# A minibinder at the surface of HipB

The target is the antitoxin HipB from Gammaproteobacteria.

Target sequence: MQITSAKMLANAVRDQRKAQKITQSDTAKLVGIKQTTVSAFENMPEGTKVDTLFKLLAALDLELHVQPRNSNTETQNSNQKWNEEW

Starting minibinder sequence: SIELVLVRGRGPSDDYAEQIERMADRVAEEDPEAAARLRRLATGDPDVRELIATFAEIREEIRRAS

Folding the sequences together gives this model.
């Protein structure tokens, strides 16, 4: 999933959290932060520290990559990498 | 062009500075200026706005260079 805005990150995190069927409070416990921090990220993500963002992503089995736009469309027929939740 | 992509997977670390340095290393050969911008981002305490703005600048620079 290409990311071009903070809102896209917030939506992706919320969607992944719901797919795993956990609450904002459960997510906060996994990361070791306050539930209000998770809520603030999902609602107003631009002000969240990148350190917090990467912890949230790791807790939800997500990661950010950089890819060349055209040369990286190779490739893989992996349906497991292609996820409808995204 | 270079894009930020969200994928499923567990990275080797949740340390943002380490992950951003990895991003910089991936693009260093293709676009050394983009790598330099990412490395500067990794040394601060950036917020999400700064991350998104950095990639927007990288995309704009590539567009002008082509």
């Amino acid at each position: 999933m290409q990311i071009t805005s903070a809102k896209m990150l917030a939506n992706a995190v919320r969607d992944q959290r719901k797919a795993q069927k956990i609450t904002q409070s459960d997510t906060a416990k996994l990361v070791g932060i306050k539930q209000t921090t998770v809520s603030a990220f999902e609602n107003m993500p631009e002000g969240t520290k990148v350190d917090t963002l990467f912890k949230l992503l790791a807790a939800l089995d997500l990661e950010l990559h950089v890819q060349p736009r055209n040369s990286n469309t190779e490739t893989q027929n992996s349906n497991q990498k292609w996820n409808e939740e995204w | 062009s270079i894009e930020l992509v969200l994928v499923r997977g567990r990275g080797p670390s949740d340390d943002y500075a380490e992950q951003i340095e990895r991003m910089a290393d991936r693009v260093a050969e293709e676009d050394p200026e983009a790598a330099a911008r990412l490395r500067r981002l990794a040394t601060g305490d950036p917020d999400v706005r700064e991350l998104i703005a950095t990639f927007a600048e990288i995309r704009e620079e590539i567009r002008r260079a082509s």

Everything said here about structures and binding derives from computational prediction, not from measurement.

## The binder's strand and first helix

Threonine in place of the binder's Arg8, with glutamate in place of Arg26, appears inconsequential for predicted binding. In the binder's strand, Arg8 rests against target Leu62, which threonine only grazes. In its first helix, Glu26 keeps contact with target Val66 but loses the arginine's hydrogen bond to that backbone, suggesting that the bond is dispensable. The starting design stays in place.

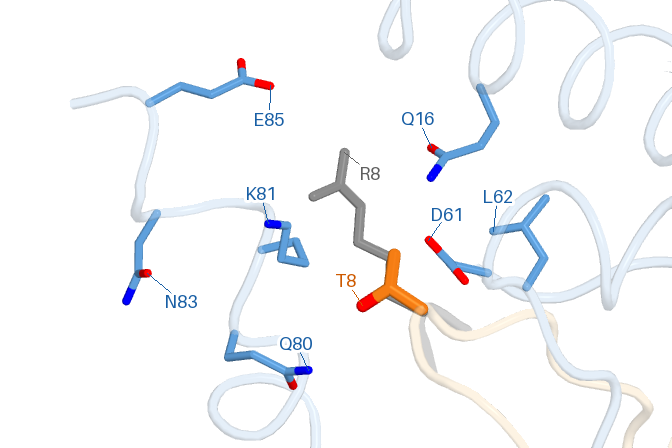
Threonine (orange) in place of Arg8 (gray), with target residues including Asp61 and Leu62 in blue. Each close-up shows one of several predicted models, with close polar atoms joined by dashes; only those that persist from model to model count as bonds in the text.

Modeling suggests that, with glutamate in place of Arg8 and tyrosine in place of Arg26, the binder retains its affinity. Glu8 hardly reaches the target, while Tyr26 trades the hydrogen bond for contact extending from target Val66 to Gln67 and Pro68. Both positions seem tolerant of a change in charge, but neither mutation is kept.

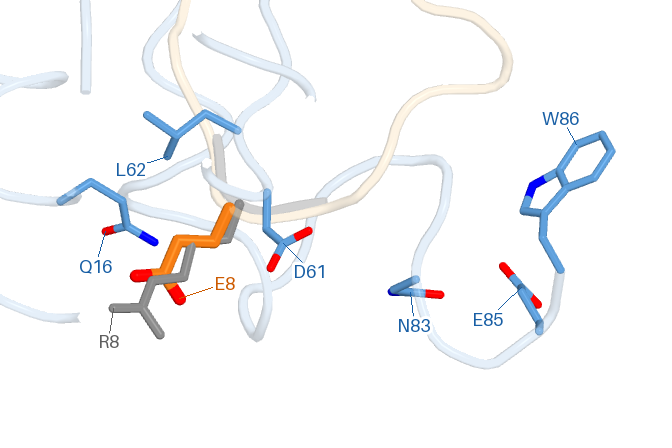
Glutamate in place of Arg8, with target Gln16, Asp61 and Leu62.

What glutamate in place of Tyr16 and serine in place of Ile20 do to predicted binding is reduce it greatly. The variant cannot be placed reliably on the target. Tyr16, in the first helix, lies against target Val50, Asp51 and Phe54, and Ile20 brushes the same patch. Glutamate would plausibly both uncover hydrophobic surface and repel Asp51, although serine may share the blame.

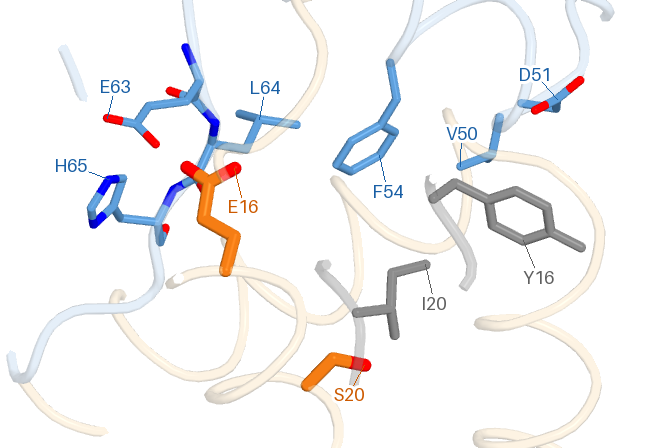
Glutamate and serine in place of Tyr16 and Ile20, overlaid on the earlier pose near target Val50, Asp51 and Phe54.

## The strand and the base of the third helix

Taken together, glutamine in place of Glu3 and tyrosine in place of Val48 appear to disfavor binding in the model. Gln3 keeps the strand's backbone bond to target Gln67 but loses the salt bridge to target Arg69. Val48, in the third helix, fits among target Ala6, Glu46, Thr48 and Leu53, whereas tyrosine reaches target Leu9 and loses Leu53. The ring may be too bulky, though the lost charge pair could also matter.

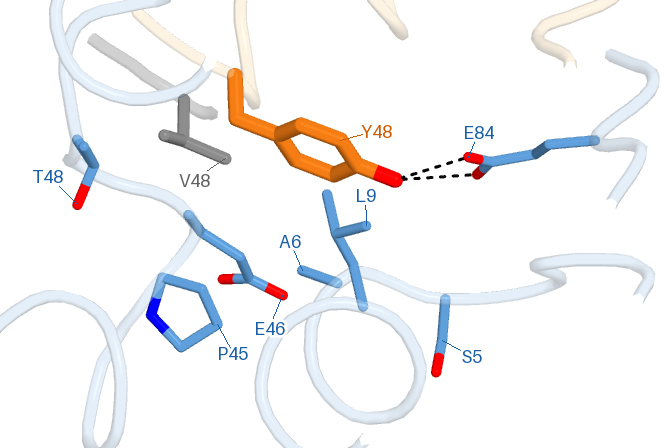
Tyrosine in place of Val48, among target Ala6, Leu9, Glu46 and Thr48.

Tyrosine in place of Leu4, with glutamate in place of Asp47, appears strongly detrimental to predicted binding. No dependable pose emerges. Leu4 sits between target Ile3 and Leu64, a hydrophobic space that may not accept a ring with a polar tip. Asp47, in the loop before the third helix, touches target Gly47 and Lys49, and lengthening it may also be costly.

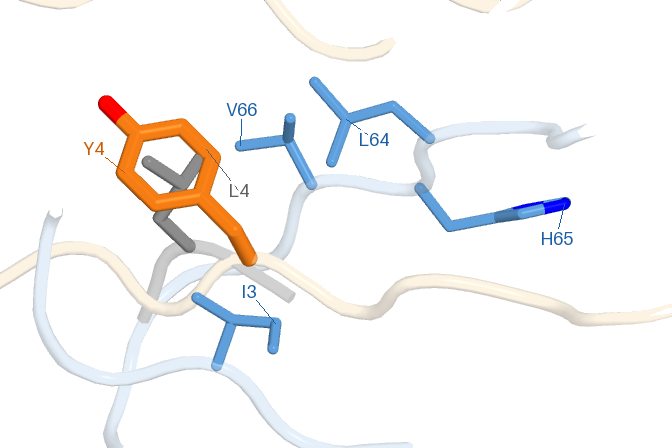
Tyrosine in place of Leu4, with target Ile3, Leu64 and Val66.

Modeling suggests that, with glutamate in place of Tyr16 and valine in place of Arg59, the binder loses much of its affinity. Its placement is again uncertain. Arg59, in the third helix, only skims target Gln2, so suspicion falls on the recurring Glu16, which brings an acid to target Asp51 and takes a ring from target Phe54.

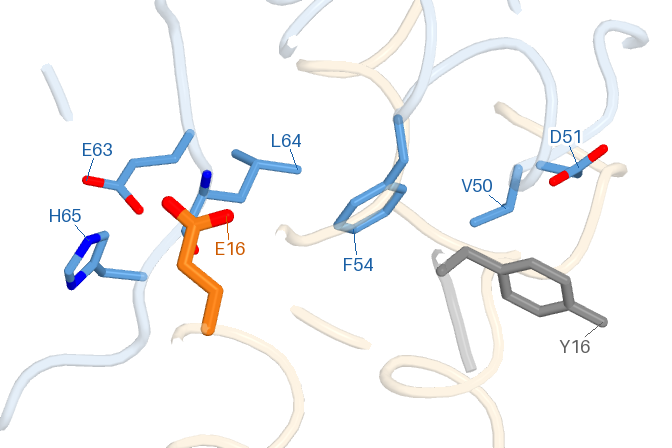
Glutamate in place of Tyr16, overlaid on the earlier pose near target Val50, Asp51 and Phe54.

What asparagine in place of Asp47 and arginine in place of Leu51 do to predicted binding is weaken it severely. The model finds no convincing arrangement of the complex. Asparagine removes a negative charge beside target Lys49, and arginine puts a positive one where the third helix meets hydrophobic target Val50. Either could account for the loss.

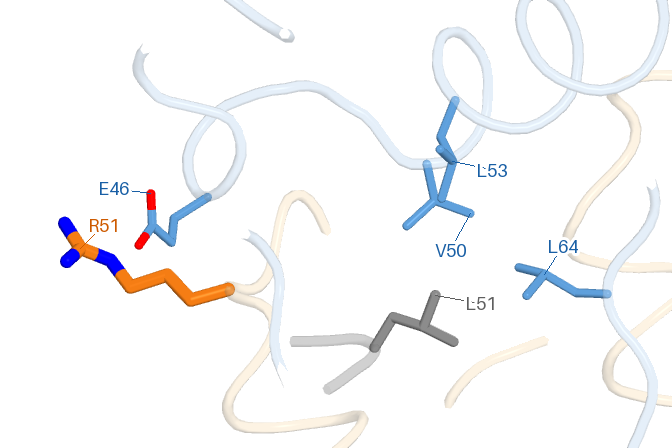
Arginine in place of Leu51, overlaid on the earlier pose near target Val50 and Leu53.

## The loop that follows the strand

As a pair, alanine in place of Gly9 and glycine in place of Asp14 appear to favor binding strongly in the model. Gly9 makes backbone bonds to target Asp61 and Leu62; alanine keeps the first and adds contact with both residues and Glu63. The binder's Ser13 also gains a hydrogen bond to Glu63. Asp14 only brushes the target, and glycine makes no lasting contact. The methyl group may fill a gap while glycine lets the loop settle, but their contributions cannot be separated. This variant becomes the best design so far, and both mutations are carried forward.

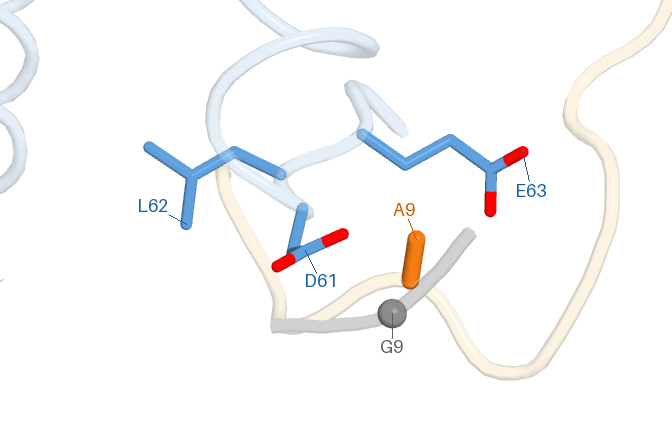
Alanine in place of Gly9, with target Asp61, Leu62 and Glu63.

Proline in place of Arg8, with aspartate in place of Gln19, appears highly detrimental to predicted binding. The contacts explain little: position 8 remains marginal, and Asp19 touches target Phe54 as glutamine does. Since threonine and glutamate are tolerated at position 8, proline's constrained backbone may distort the strand's end. Alternatively, a charge may be unwelcome against Phe54.

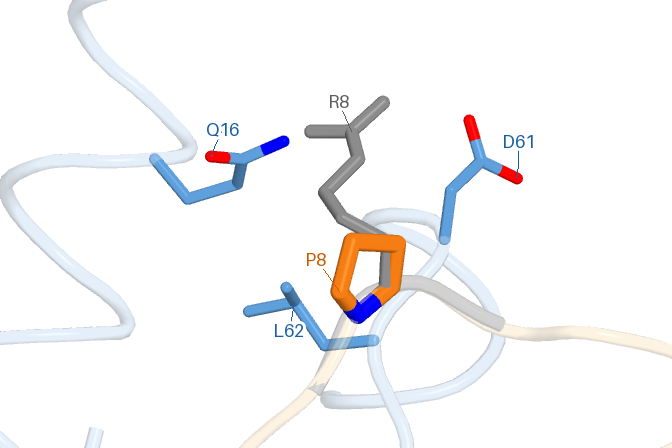
Proline in place of Arg8, with target Gln16, Asp61 and Leu62.

## Along the paired strands and neighboring patches

Modeling suggests that, with methionine in place of Ile2 and aspartate in place of Pro46, the binder's affinity falls sharply. Met2 extends the strand's contact from target Val66 to Gln67 and Pro68. Asp46 keeps the loop's backbone bond to target Val50 but loses proline's nonpolar contact with it, and the binder's Val48 loses a backbone bond to target Glu46. Proline may both cover Val50 and shape this loop.

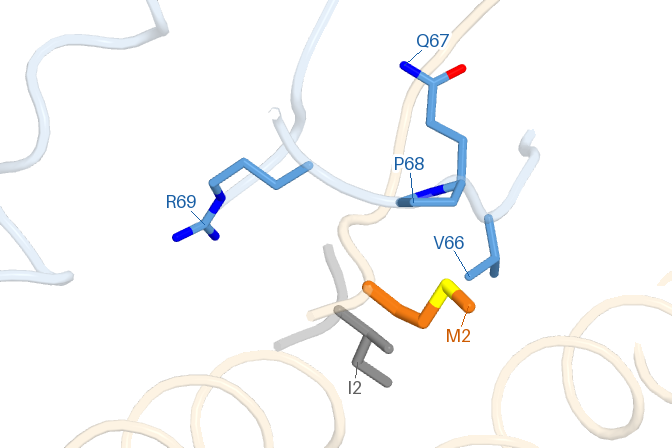
Methionine in place of Ile2, with target Val66, Gln67 and Pro68.

What leucine in place of Ile2 and glutamate in place of Leu6 do to predicted binding is reduce it substantially. Leu2 still meets target Val66. Leu6, however, nestles among target Ile3, Leu57, Leu62 and Leu64 and bonds to the backbone of target Met1, while glutamate merely touches Met1. The binder's Leu4 also loses its hydrophobic contacts. The cost of burying a carboxylate is the likeliest explanation.

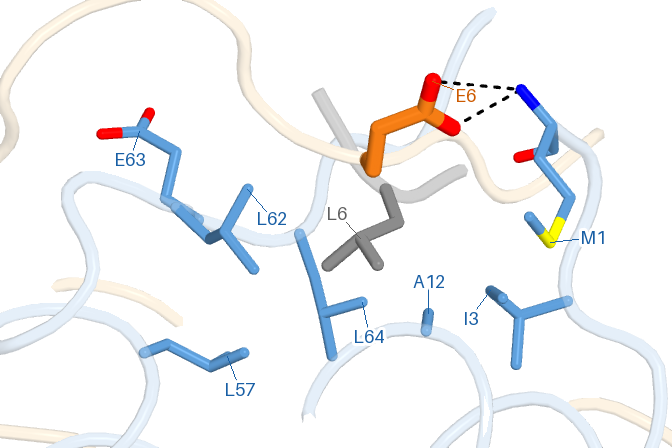
Glutamate in place of Leu6, with target Met1, Ile3, Leu57, Leu62 and Leu64.

Taken together, alanine in place of Val7 and tyrosine in place of Pro46 appear to disfavor binding heavily in the model. Both keep their backbone bonds, but Ala7 loses valine's contact with target Glu63 and His65, and Tyr46 no longer rests on target Val50. The binder's Ser13 and Arg22 also let go of Glu63. Backbone pairing seems insufficient without fitting side chains.

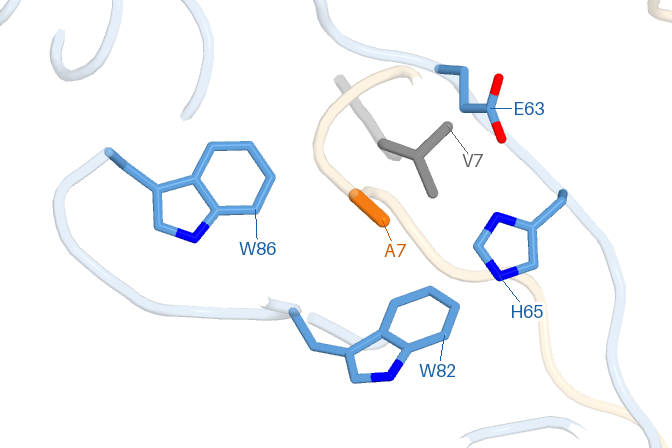
Alanine in place of Val7, with target Glu63 and His65.

Phenylalanine in place of Ile20, with isoleucine in place of Val48, appears very detrimental to predicted binding. Position 20 shifts from target Phe54 to Val66, and the binder's Gln19 leaves Phe54 too. Ile48 additionally reaches target Phe41 and Pro45 but loses the backbone bond to target Glu46. Larger side chains may be displacing the helices, so that wider contact brings a poorer fit.

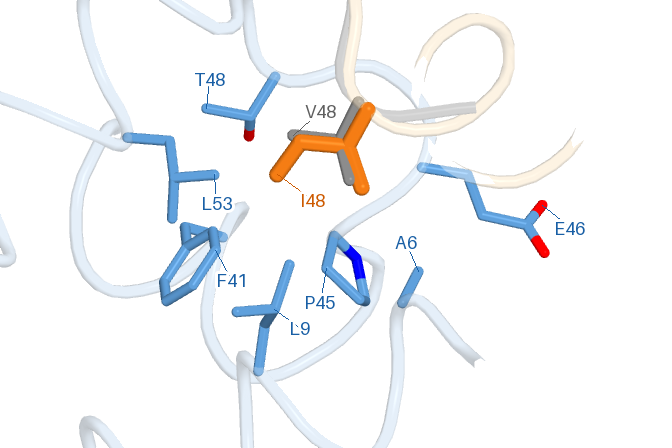
Isoleucine in place of Val48, among target Ala6, Phe41, Pro45, Glu46 and Leu53.

Modeling suggests that, with arginine in place of Glu3 and threonine in place of Asp47, the binder loses a large part of its affinity. Arg3 loses contact with target Arg69, perhaps through repulsion, and the binder's Ser1 loses its backbone bond there. Thr47 still touches target Gly47 and Lys49, but without a charge. Each mutation removes an acid near a basic target residue, so either may contribute.

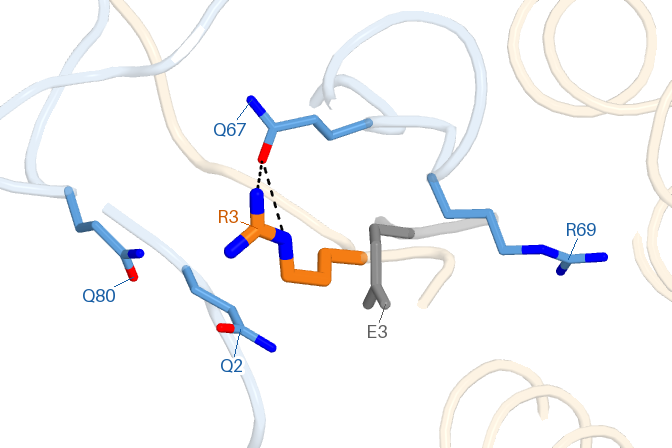
Arginine in place of Glu3, with target Gln2, Gln67 and Arg69.

What arginine in place of Ser1 and phenylalanine in place of Ala9 do to predicted binding is reduce it drastically. Arg1 keeps the backbone bond to target Arg69 but sets like charges side by side. Phe9 retains its bond to target Asp61, yet its side chain meets only target Glu63, from which the binder's Ser13 detaches. Repulsion and a crowded loop are both plausible causes.

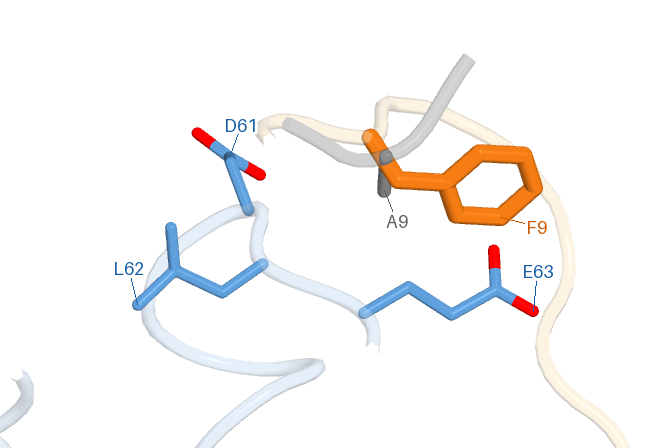
Phenylalanine in place of Ala9, with target Asp61, Leu62 and Glu63.

## The helical face, strand core and flanking loop

As a pair, lysine in place of Tyr16 and isoleucine in place of Val27 appear to disfavor binding in the model. Lys16 touches the same target Val50, Asp51 and Phe54, and Ile27, also in the first helix, still meets target Val66, though the binder's Ser13 loses target Glu63. The loss is milder than in the Glu16 variants. Lysine's charge and long hydrocarbon stem may suit the patch better than glutamate, without matching a ring.

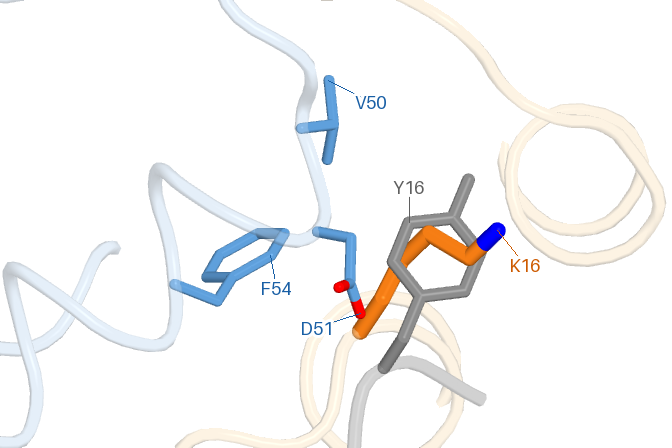
Lysine in place of Tyr16, with target Val50, Asp51 and Phe54.

Aspartate in place of Ser1, with isoleucine in place of Leu6, appears detrimental to predicted binding. Asp1 gains a salt bridge to target Arg69. Ile6 keeps target Ile3 and Leu62 and reaches Leu9, but loses Leu57 and Leu64. This suggests that the pocket selects for shape as well as hydrophobicity, and that an added charge pair at the edge does not compensate.

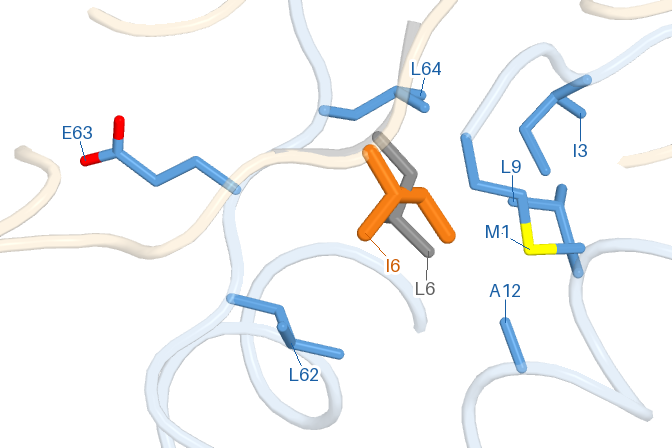
Isoleucine in place of Leu6, with target Ile3, Leu9, Leu62 and Leu64.

Modeling suggests that, with histidine in place of Leu4 and tryptophan in place of Val7, the binder's affinity drops steeply. The binder shifts on the target. His4 loses leucine's hold on target Ile3 and Leu64, Trp7 loses the backbone bond to target Glu63, and the binder's Ser1 and Glu3 lose their backbone bonds too. One or both rings seem to disrupt the strand pairing.

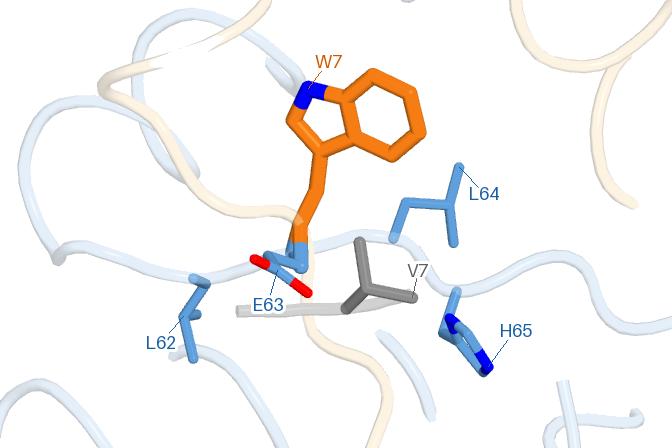
Tryptophan in place of Val7, with target Glu63, Leu64 and His65.

What phenylalanine in place of Glu30 and alanine in place of Asp45 do to predicted binding is improve it. Glu30, in the first helix, has no persistent partner, whereas phenylalanine settles against target Pro68, a favorable pairing of rings. Ala45 gives up aspartate's side-chain contact with target Lys49 but keeps the backbone hydrogen bond. The new nonpolar contact may explain the gain, although neither mutation is tested alone. Both are retained.

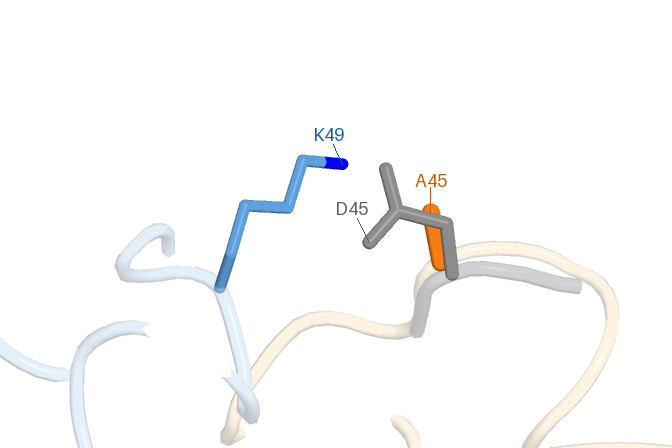
Alanine in place of Asp45, with target Lys49.

## What HipB asks of a binder

The best design overall carries Ala9, Gly14, Phe30 and Ala45. It has a confidently modeled interface and is predicted to bind far better than the starting design.

Final sequence: SIELVLVRARGPSGDYAEQIERMADRVAEFDPEAAARLRRLATGAPDVRELIATFAEIREEIRRAS

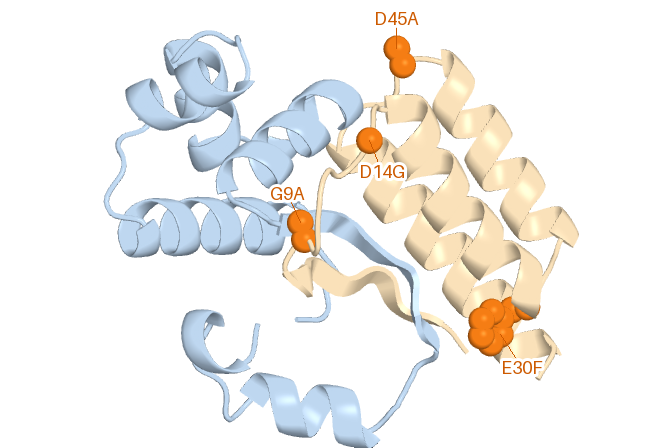
The final complex, with the target pale blue, the binder pale orange and the side chains that differ from the start as orange spheres.

Because mutations come in pairs, preferences at single positions remain inferences. The predictions favor a binder strand that pairs with the target backbone at Glu63, His65 and Gln67, and at Met1 and Ile3. On this strand they favor leucines at positions 4 and 6, filling the hydrophobic surface around target Ile3 and Leu64, with valine at 7 and an acid at 3 near target Arg69. The following loop fares best with alanine at 9 and glycine at 14.

In the binder's helices, the predictions favor tyrosine at 16 and isoleucine at 20 against target Phe54, phenylalanine at 30 against target Pro68, a compact valine at 48 and leucine at 51. The loop before the third helix does best with proline at 46 on target Val50 and aspartate at 47 beside target Lys49, and it accepts alanine at 45. Binder positions 8 and 26 allow some variety.

The predictions argue against charges at binder positions 6, 16 and 51, rings at 4, 7, 9 and 48, proline within the strand, and arginine beside target Arg69. Added contacts are seldom favored when they come at the expense of backbone pairing or an existing hydrophobic fit.